Engineer: The target is beta-hydroxyacyl-ACP dehydratase from Bacteroidales.

Target sequence: MLLKDKFFQVLHEEKVSSNEAVYLCELKADCDVYAGHFPGKPVSPGVCNIEMIRECAEMLVGQDLLIDTIKQCRLTAVASPAVCPKVDVRVMVARVEGTDSYNIIASIADASTSYMEMKATLKVKE

Starting minibinder: DRIRRAFERLARYLSKTRDAEVYRYKAAFREDEDGPYVEATFYLRNKKGRTRRIRARFDEAFFLQ

Structure prediction before any mutation:
């Protein structure tokens, strides 16, 4: 995993079912990415939010997964360790019958704010 | 510009996670009932020369904020 324990830390996993979980994550303010994004005003890059979702999907599925298609990615608010140090990453997965692919629906949010909504197809890495 | 940098960050991300070169990308501005969005296609070539496309759809805000 590229970002786990560097960009974010999983504090808690609520496994709703074999196909759905909520990961309570803390955004690590000391991550090197914020030096360049942006000096004096840390903002979580959209690609880091995407990767955080992918890594949570891997934790739920128990397999190495790669992004195959992003059907929709909506950035609904800017996330930052300075503003929202803890967020919920929700992941729902469904195996595409007869394939090594998963359709996923995911979000990053806290109690008051939605930060990202994503629908994607991930493929098992060979 | 901000939009170009966002595509370049996405291309680098896909190159790293796929262990491949993004040798081309293109994007189109579109609109549907939920509002404006960007449809992007990234063209990757791995070290064995195999190519693939990764399609991605983002709301406009992804590239403007």

Analyst: Every structure and binding outcome here is a computer prediction, with nothing measured.

Engineer: Would R18->K leave the binder binding the target any differently from the starting design?

Analyst: Yes, far more weakly, by prediction. R18, in the binder's first helix, rests on target L66, hydrogen-bonds to the I67 backbone and forms a salt bridge with D68. Lysine keeps the charge with a shorter reach, but the mutant has no reliable placement, so the cause is unclear. The start remains the working design.

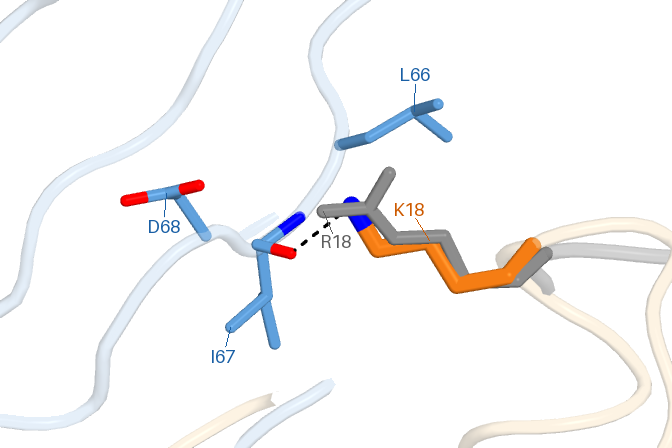
R18->K near target L66, I67 and D68, with the old side chain gray, the new one orange and target residues blue. The close-ups each come from a single predicted structure, whose polar contacts are dashed; a bond that most other predictions lack is treated as absent in the text.

Engineer: Is F58->W a neutral change as far as binding goes?

Analyst: No, it's predicted to be highly detrimental. F58, on the binder's third strand, lies against target I70 and C73. The larger indole may not fit there, though without a trustworthy complex that is a guess.

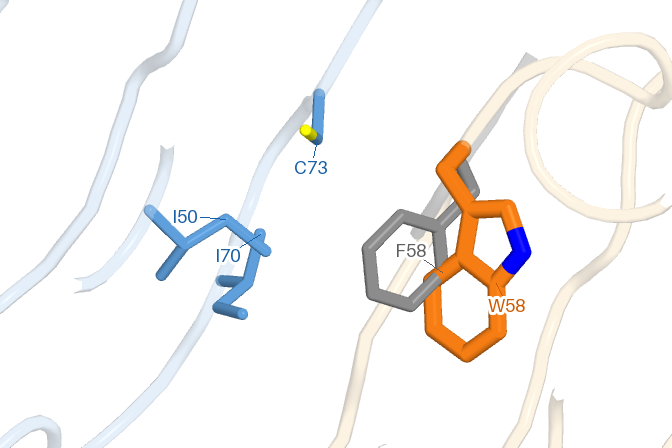
F58->W near target I50, I70 and C73.

Engineer: How does F62->M alter the interaction?

Analyst: The modelled interaction is diminished. F62, in the binder's second helix, nestles among target G46, I50, C73, L75 and M116. Methionine retains only G46, and binder R18 loses its salt bridge. A flexible chain seems to fill this largely nonpolar pocket less well than a flat ring.

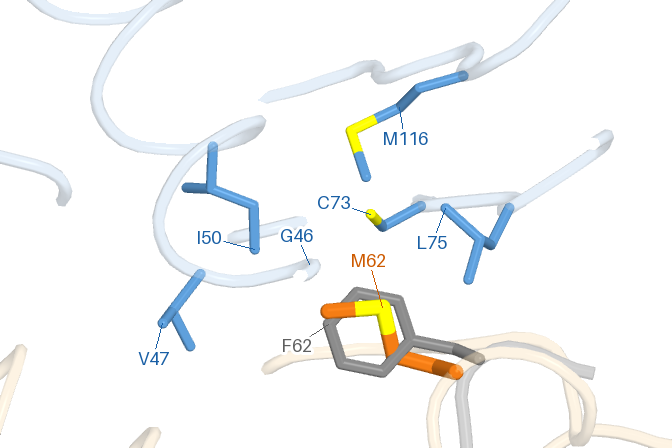
F62->M among target G46, I50, C73, L75 and M116.

Engineer: Does R57->W weaken or strengthen binding?

Analyst: Neither; predicted binding is steady. This third-strand position pairs with target I70 and C73 through backbone hydrogen bonds, which tryptophan preserves. It adds contact with target K71, and binder Q65 reaches target P45, while R18's salt bridge goes. With no net gain, R57 stays.

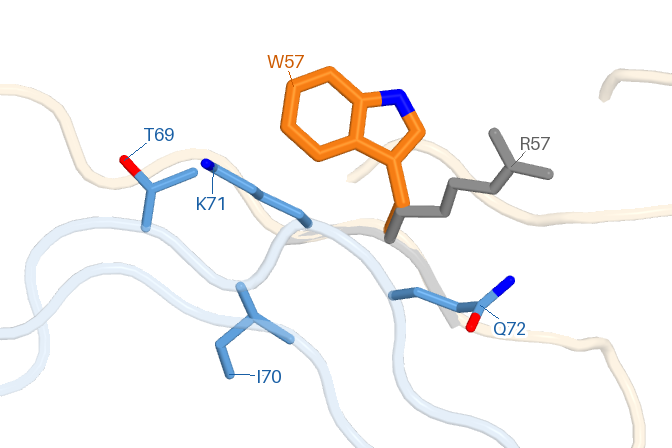
R57->W beside target T69, I70, K71 and Q72.

Engineer: Is it true that L10->W/I54->T would leave binding unaffected?

Analyst: No, binding is expected to drop. In the first helix, W10 extends leucine's contact with target V47 to I50 and I70. On the third strand, T54 hydrogen-bonds to the target's D68 backbone, which isoleucine only grazed. Yet binder Y13 loses target I50, F62 trades target C73 for V47, and R18's salt bridge breaks. The new contacts may displace better ones, but neither swap can be singled out.

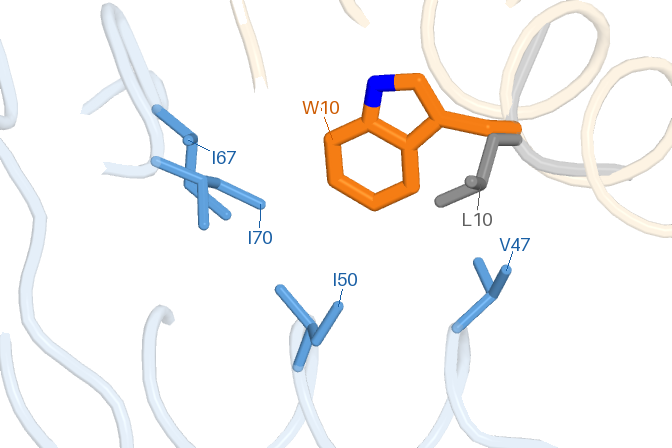
L10->W near target V47, I50, I67 and I70.

Engineer: Does I54->V alone make the binder less effective?

Analyst: Yes, less effective in the model. Both side chains only brush target I67 and D68. Binder F58 gains target I50 and Q65 gains P45, but R18 loses both L66 and its salt bridge. Isoleucine's extra carbon may help indirectly, by supporting the binder's own packing.

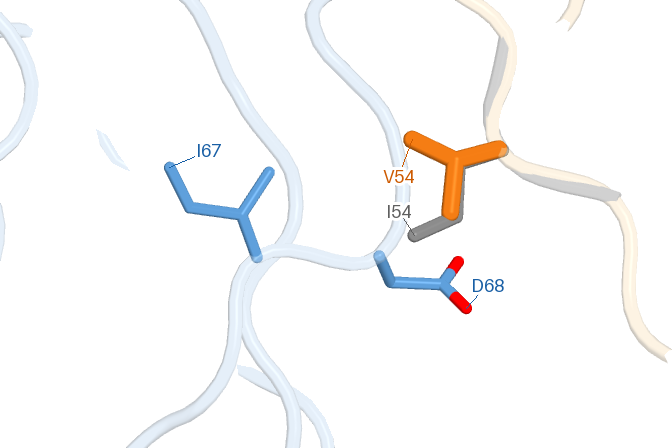
I54->V near target I67 and D68.

Engineer: Would F62->L bind any differently from the working design?

Analyst: Yes, more weakly, the prediction says. Leucine keeps only target L75 from the pocket that phenylalanine filled. Binder D59 also loses its hydrogen bond to the L75 backbone, and R18 its salt bridge. Being hydrophobic is apparently not enough here.

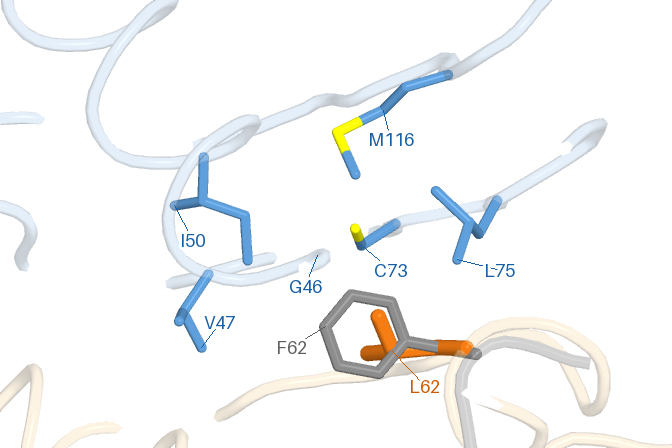
F62->L among target G46, I50, C73, L75 and M116.

Engineer: Is I54->H/D59->L neutral for binding?

Analyst: No, the computed loss is large, and no dependable binding arrangement emerges. D59, in the loop after the binder's third strand, pairs backbones with target C73, touches R74 and hydrogen-bonds to the L75 backbone. Leucine's side chain cannot hydrogen-bond, and histidine puts a polar ring where I54 was. Either or both could be responsible.

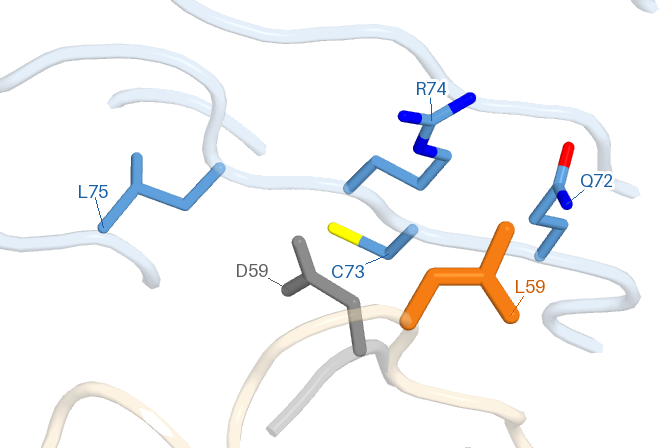
D59->L near target Q72, C73, R74 and L75, with the mutant laid onto the earlier design's pose.

Engineer: What does F62->Y do to the interaction?

Analyst: It enhances the predicted interaction. Tyrosine keeps the ring's contacts with target G46, I50, C73, L75 and M116, and adds a hydrogen bond to the V47 backbone. Its hydroxyl probably finds a polar partner at no cost to packing. This mutant becomes the working design.

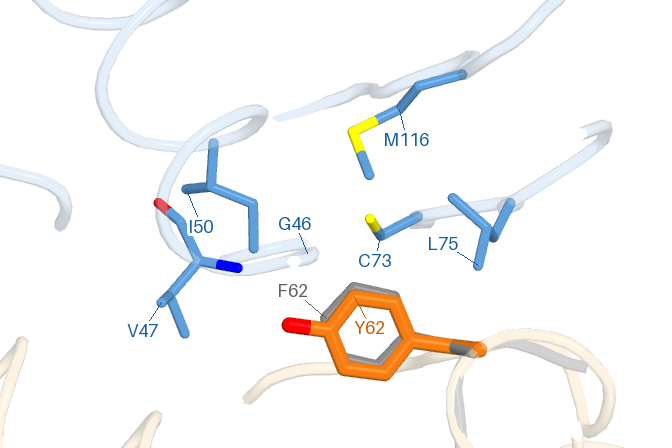
F62->Y among target G46, V47, I50, C73, L75 and M116.

Engineer: Does L10->M weaken or strengthen binding?

Analyst: Neither, as modelled. Both side chains lean from the first helix onto target V47, so that spot seems to accept either medium-sized nonpolar residue. L10 stays.

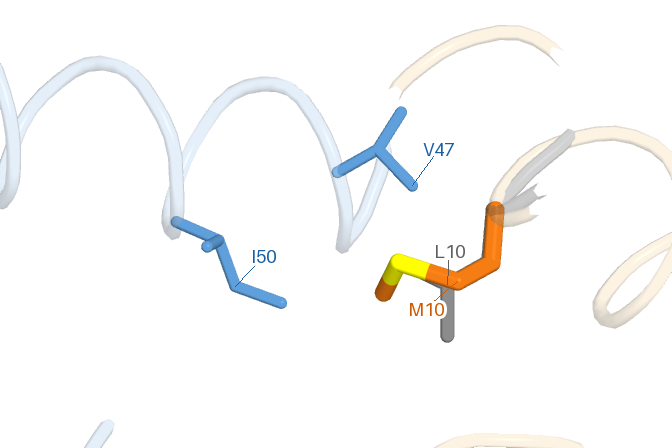
L10->M near target V47 and I50.

Engineer: Is it true that D59->N would leave binding unaffected?

Analyst: No, predicted binding rises. Asparagine keeps the backbone pairing with target C73, the contact with R74 and the hydrogen bond to L75, so the contacts don't explain the gain. A neutral amide may be cheaper to shield from water than a carboxylate. N59 joins Y62 in the working design.

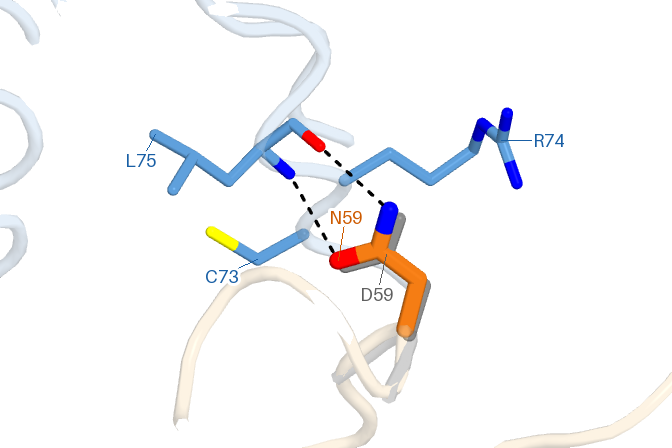
D59->N beside target C73, R74 and L75.

Engineer: Does I54->V/Y62->F render the binder less effective?

Analyst: Yes, it is computed to be less effective. F62 still fills the pocket but lacks the hydrogen bond to target V47. V54 still only skims target I67 and D68, and binder R18 again loses L66 and its salt bridge. Earlier single swaps favored both isoleucine and tyrosine, so each change probably contributes.

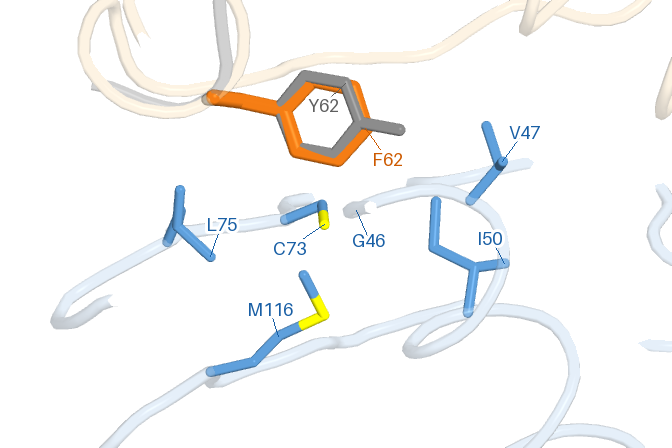
Y62->F among target G46, V47, I50, C73, L75 and M116.

Engineer: Would R18->V/A61->L change how the binder holds the target?

Analyst: Yes, the expected hold is weaker. Valine scarcely reaches target L66 and I67, giving up arginine's hydrogen bond and salt bridge. In the second helix, L61 settles against target L75 and T76, where alanine just grazed L75. The losses at 18 plausibly outweigh that, though the swaps aren't separated.

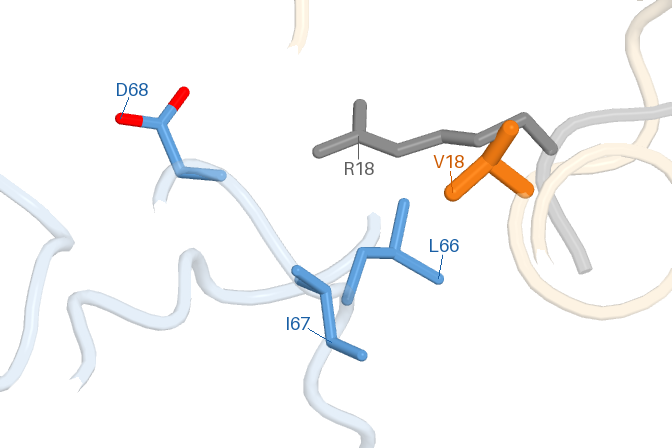
R18->V near target L66, I67 and D68.

Engineer: Is R18->Y a neutral change?

Analyst: Yes, neutral in the predictions. Tyrosine gives up the salt bridge with target D68, but lies against L66 and I67 and keeps the hydrogen bond to the I67 backbone. Positive charge therefore seems dispensable when a large side chain supplies packing and that bond. R18 stays.

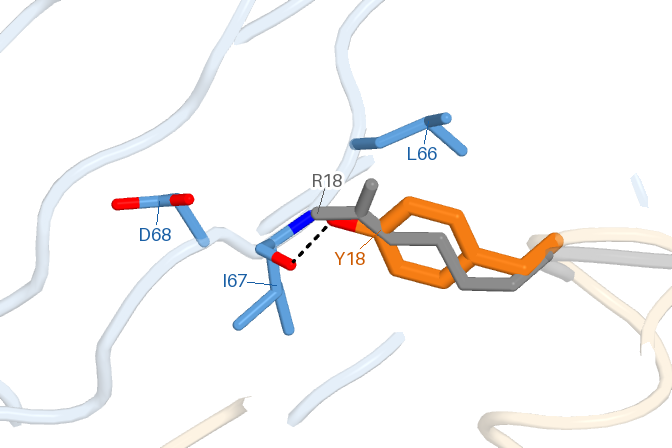
R18->Y near target L66, I67 and D68.

Engineer: How does R55->Q alter the interaction?

Analyst: It leaves the modelled interaction essentially unaltered. This third-strand residue bonds to target I70 backbone to backbone, which glutamine does too. The side chain appears to matter little, and the working design keeps R55.

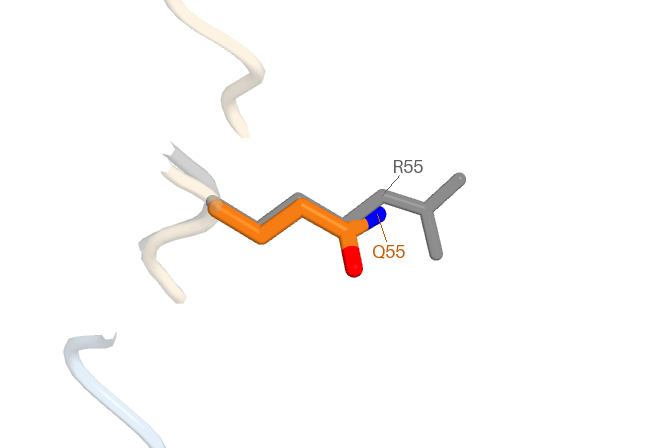
R55->Q, with no target residue close enough to be drawn.

Engineer: Does Y13->R/F58->I weaken or strengthen binding?

Analyst: It sharply weakens predicted binding, leaving no credible pose. Y13, in the first helix, contacts target V47, I50, E51 and I67 and hydrogen-bonds to E51, while binder F58 rests on target C73. Arginine could in principle pair with E51, but would cover the nonpolar residues poorly. Since both rings go together, the blame can't be divided.

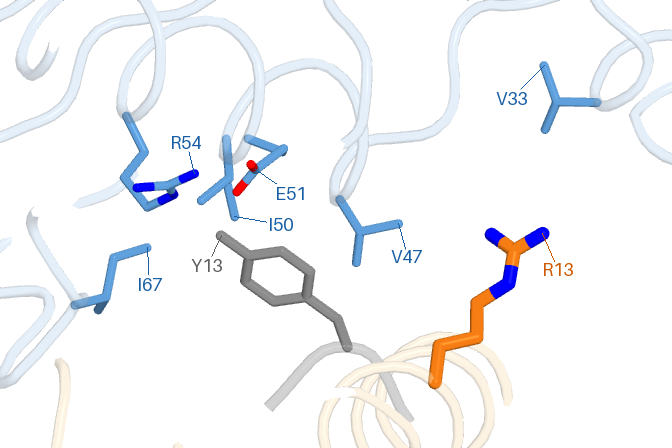
Y13->R near target V47, I50, E51, R54 and I67, with the mutant laid onto the earlier design's pose.

Engineer: Is it true that R18->K, now alongside N59 and Y62, would leave binding unaffected?

Analyst: No, computed binding drops, though less steeply than before. Lysine keeps target L66 and the I67 hydrogen bond but loses the D68 salt bridge, while binder N59 gains packing against target L75. Unlike tyrosine, lysine adds no packing on I67, which may be why it falls short.

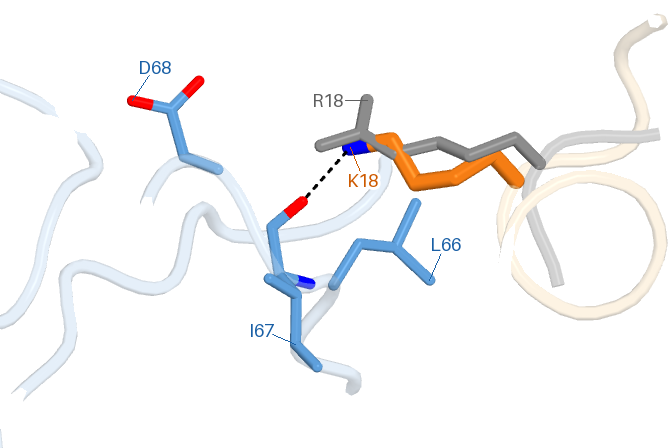
R18->K near target L66, I67 and D68.

Engineer: Does R9->Q/T17->Q make the binder less effective?

Analyst: No, more effective, according to the model. Both sit in the first helix. Q9 touches target V47 as arginine did. T17 hardly reached target L2 and L66, whereas the longer Q17 packs against L66 and I67 and hydrogen-bonds to the I67 backbone. That is a plausible source of the gain, but neither swap is isolated. Both enter the working design.

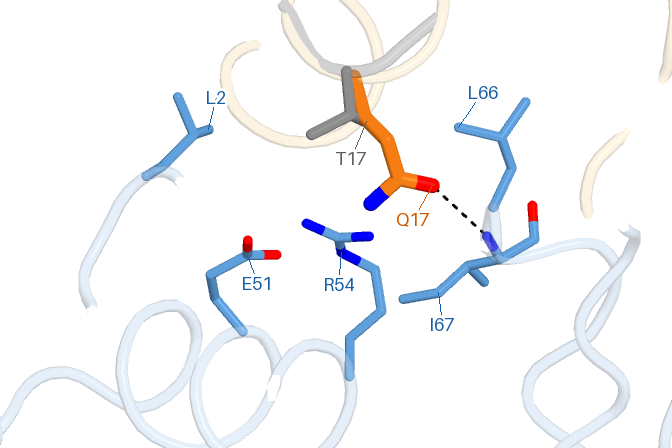
T17->Q near target L2, E51, R54, L66 and I67.

Engineer: Would Y62->I bind any differently from the working design?

Analyst: Yes, it's predicted to bind more weakly. Isoleucine only brushes target L75, losing the rest of the pocket and the V47 hydrogen bond. Like methionine and leucine, it seems unable to stand in for a ring, so Y62 stays.

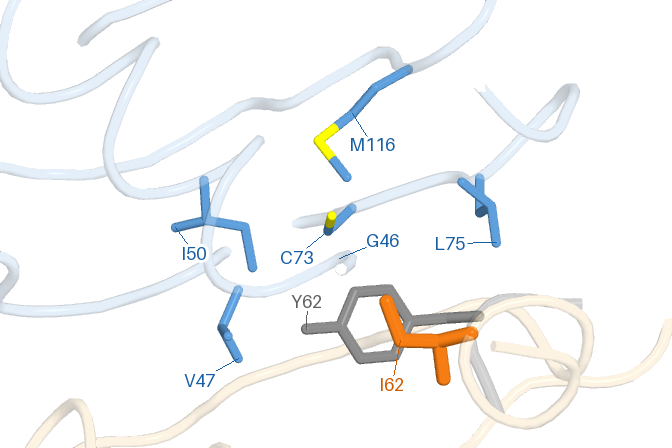
Y62->I among target G46, V47, I50, C73, L75 and M116.

Engineer: Which design comes out best overall?

Analyst: The one carrying R9->Q/T17->Q/D59->N/F62->Y, which has a confidently modelled interface and is predicted to bind far better than the start.

Final sequence: DRIRRAFEQLARYLSKQRDAEVYRYKAAFREDEDGPYVEATFYLRNKKGRTRRIRARFNEAYFLQ

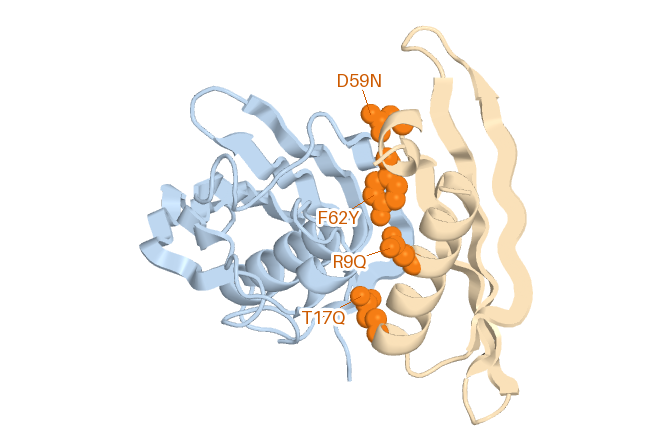
The final complex, with the target pale blue, the binder pale orange and side chains that differ from the start as orange spheres.

Engineer: What does this target want from a binder?

Analyst: The predictions favor an aromatic ring at binder position 62, best as tyrosine, filling the pocket around target I50, C73, L75 and M116 and bonding to the V47 backbone. They also favor backbone pairing from binder 55, 57 and 59 to target I70 and C73. Side chains at 55 and 57 have some freedom, while 59 prefers asparagine to aspartate.

Along the first helix, they favor leucine or methionine at 10 against target V47, and long side chains that cover target L66 and hydrogen-bond to I67: arginine or tyrosine at 18, and glutamine at 17, seen only together with Q9. Binder Y13, I54 and F58 look worth keeping, though Y13 is only changed as part of a pair. The choices to avoid are non-aromatic residues at 62, lysine at 18, valine at 54 and tryptophan at 58.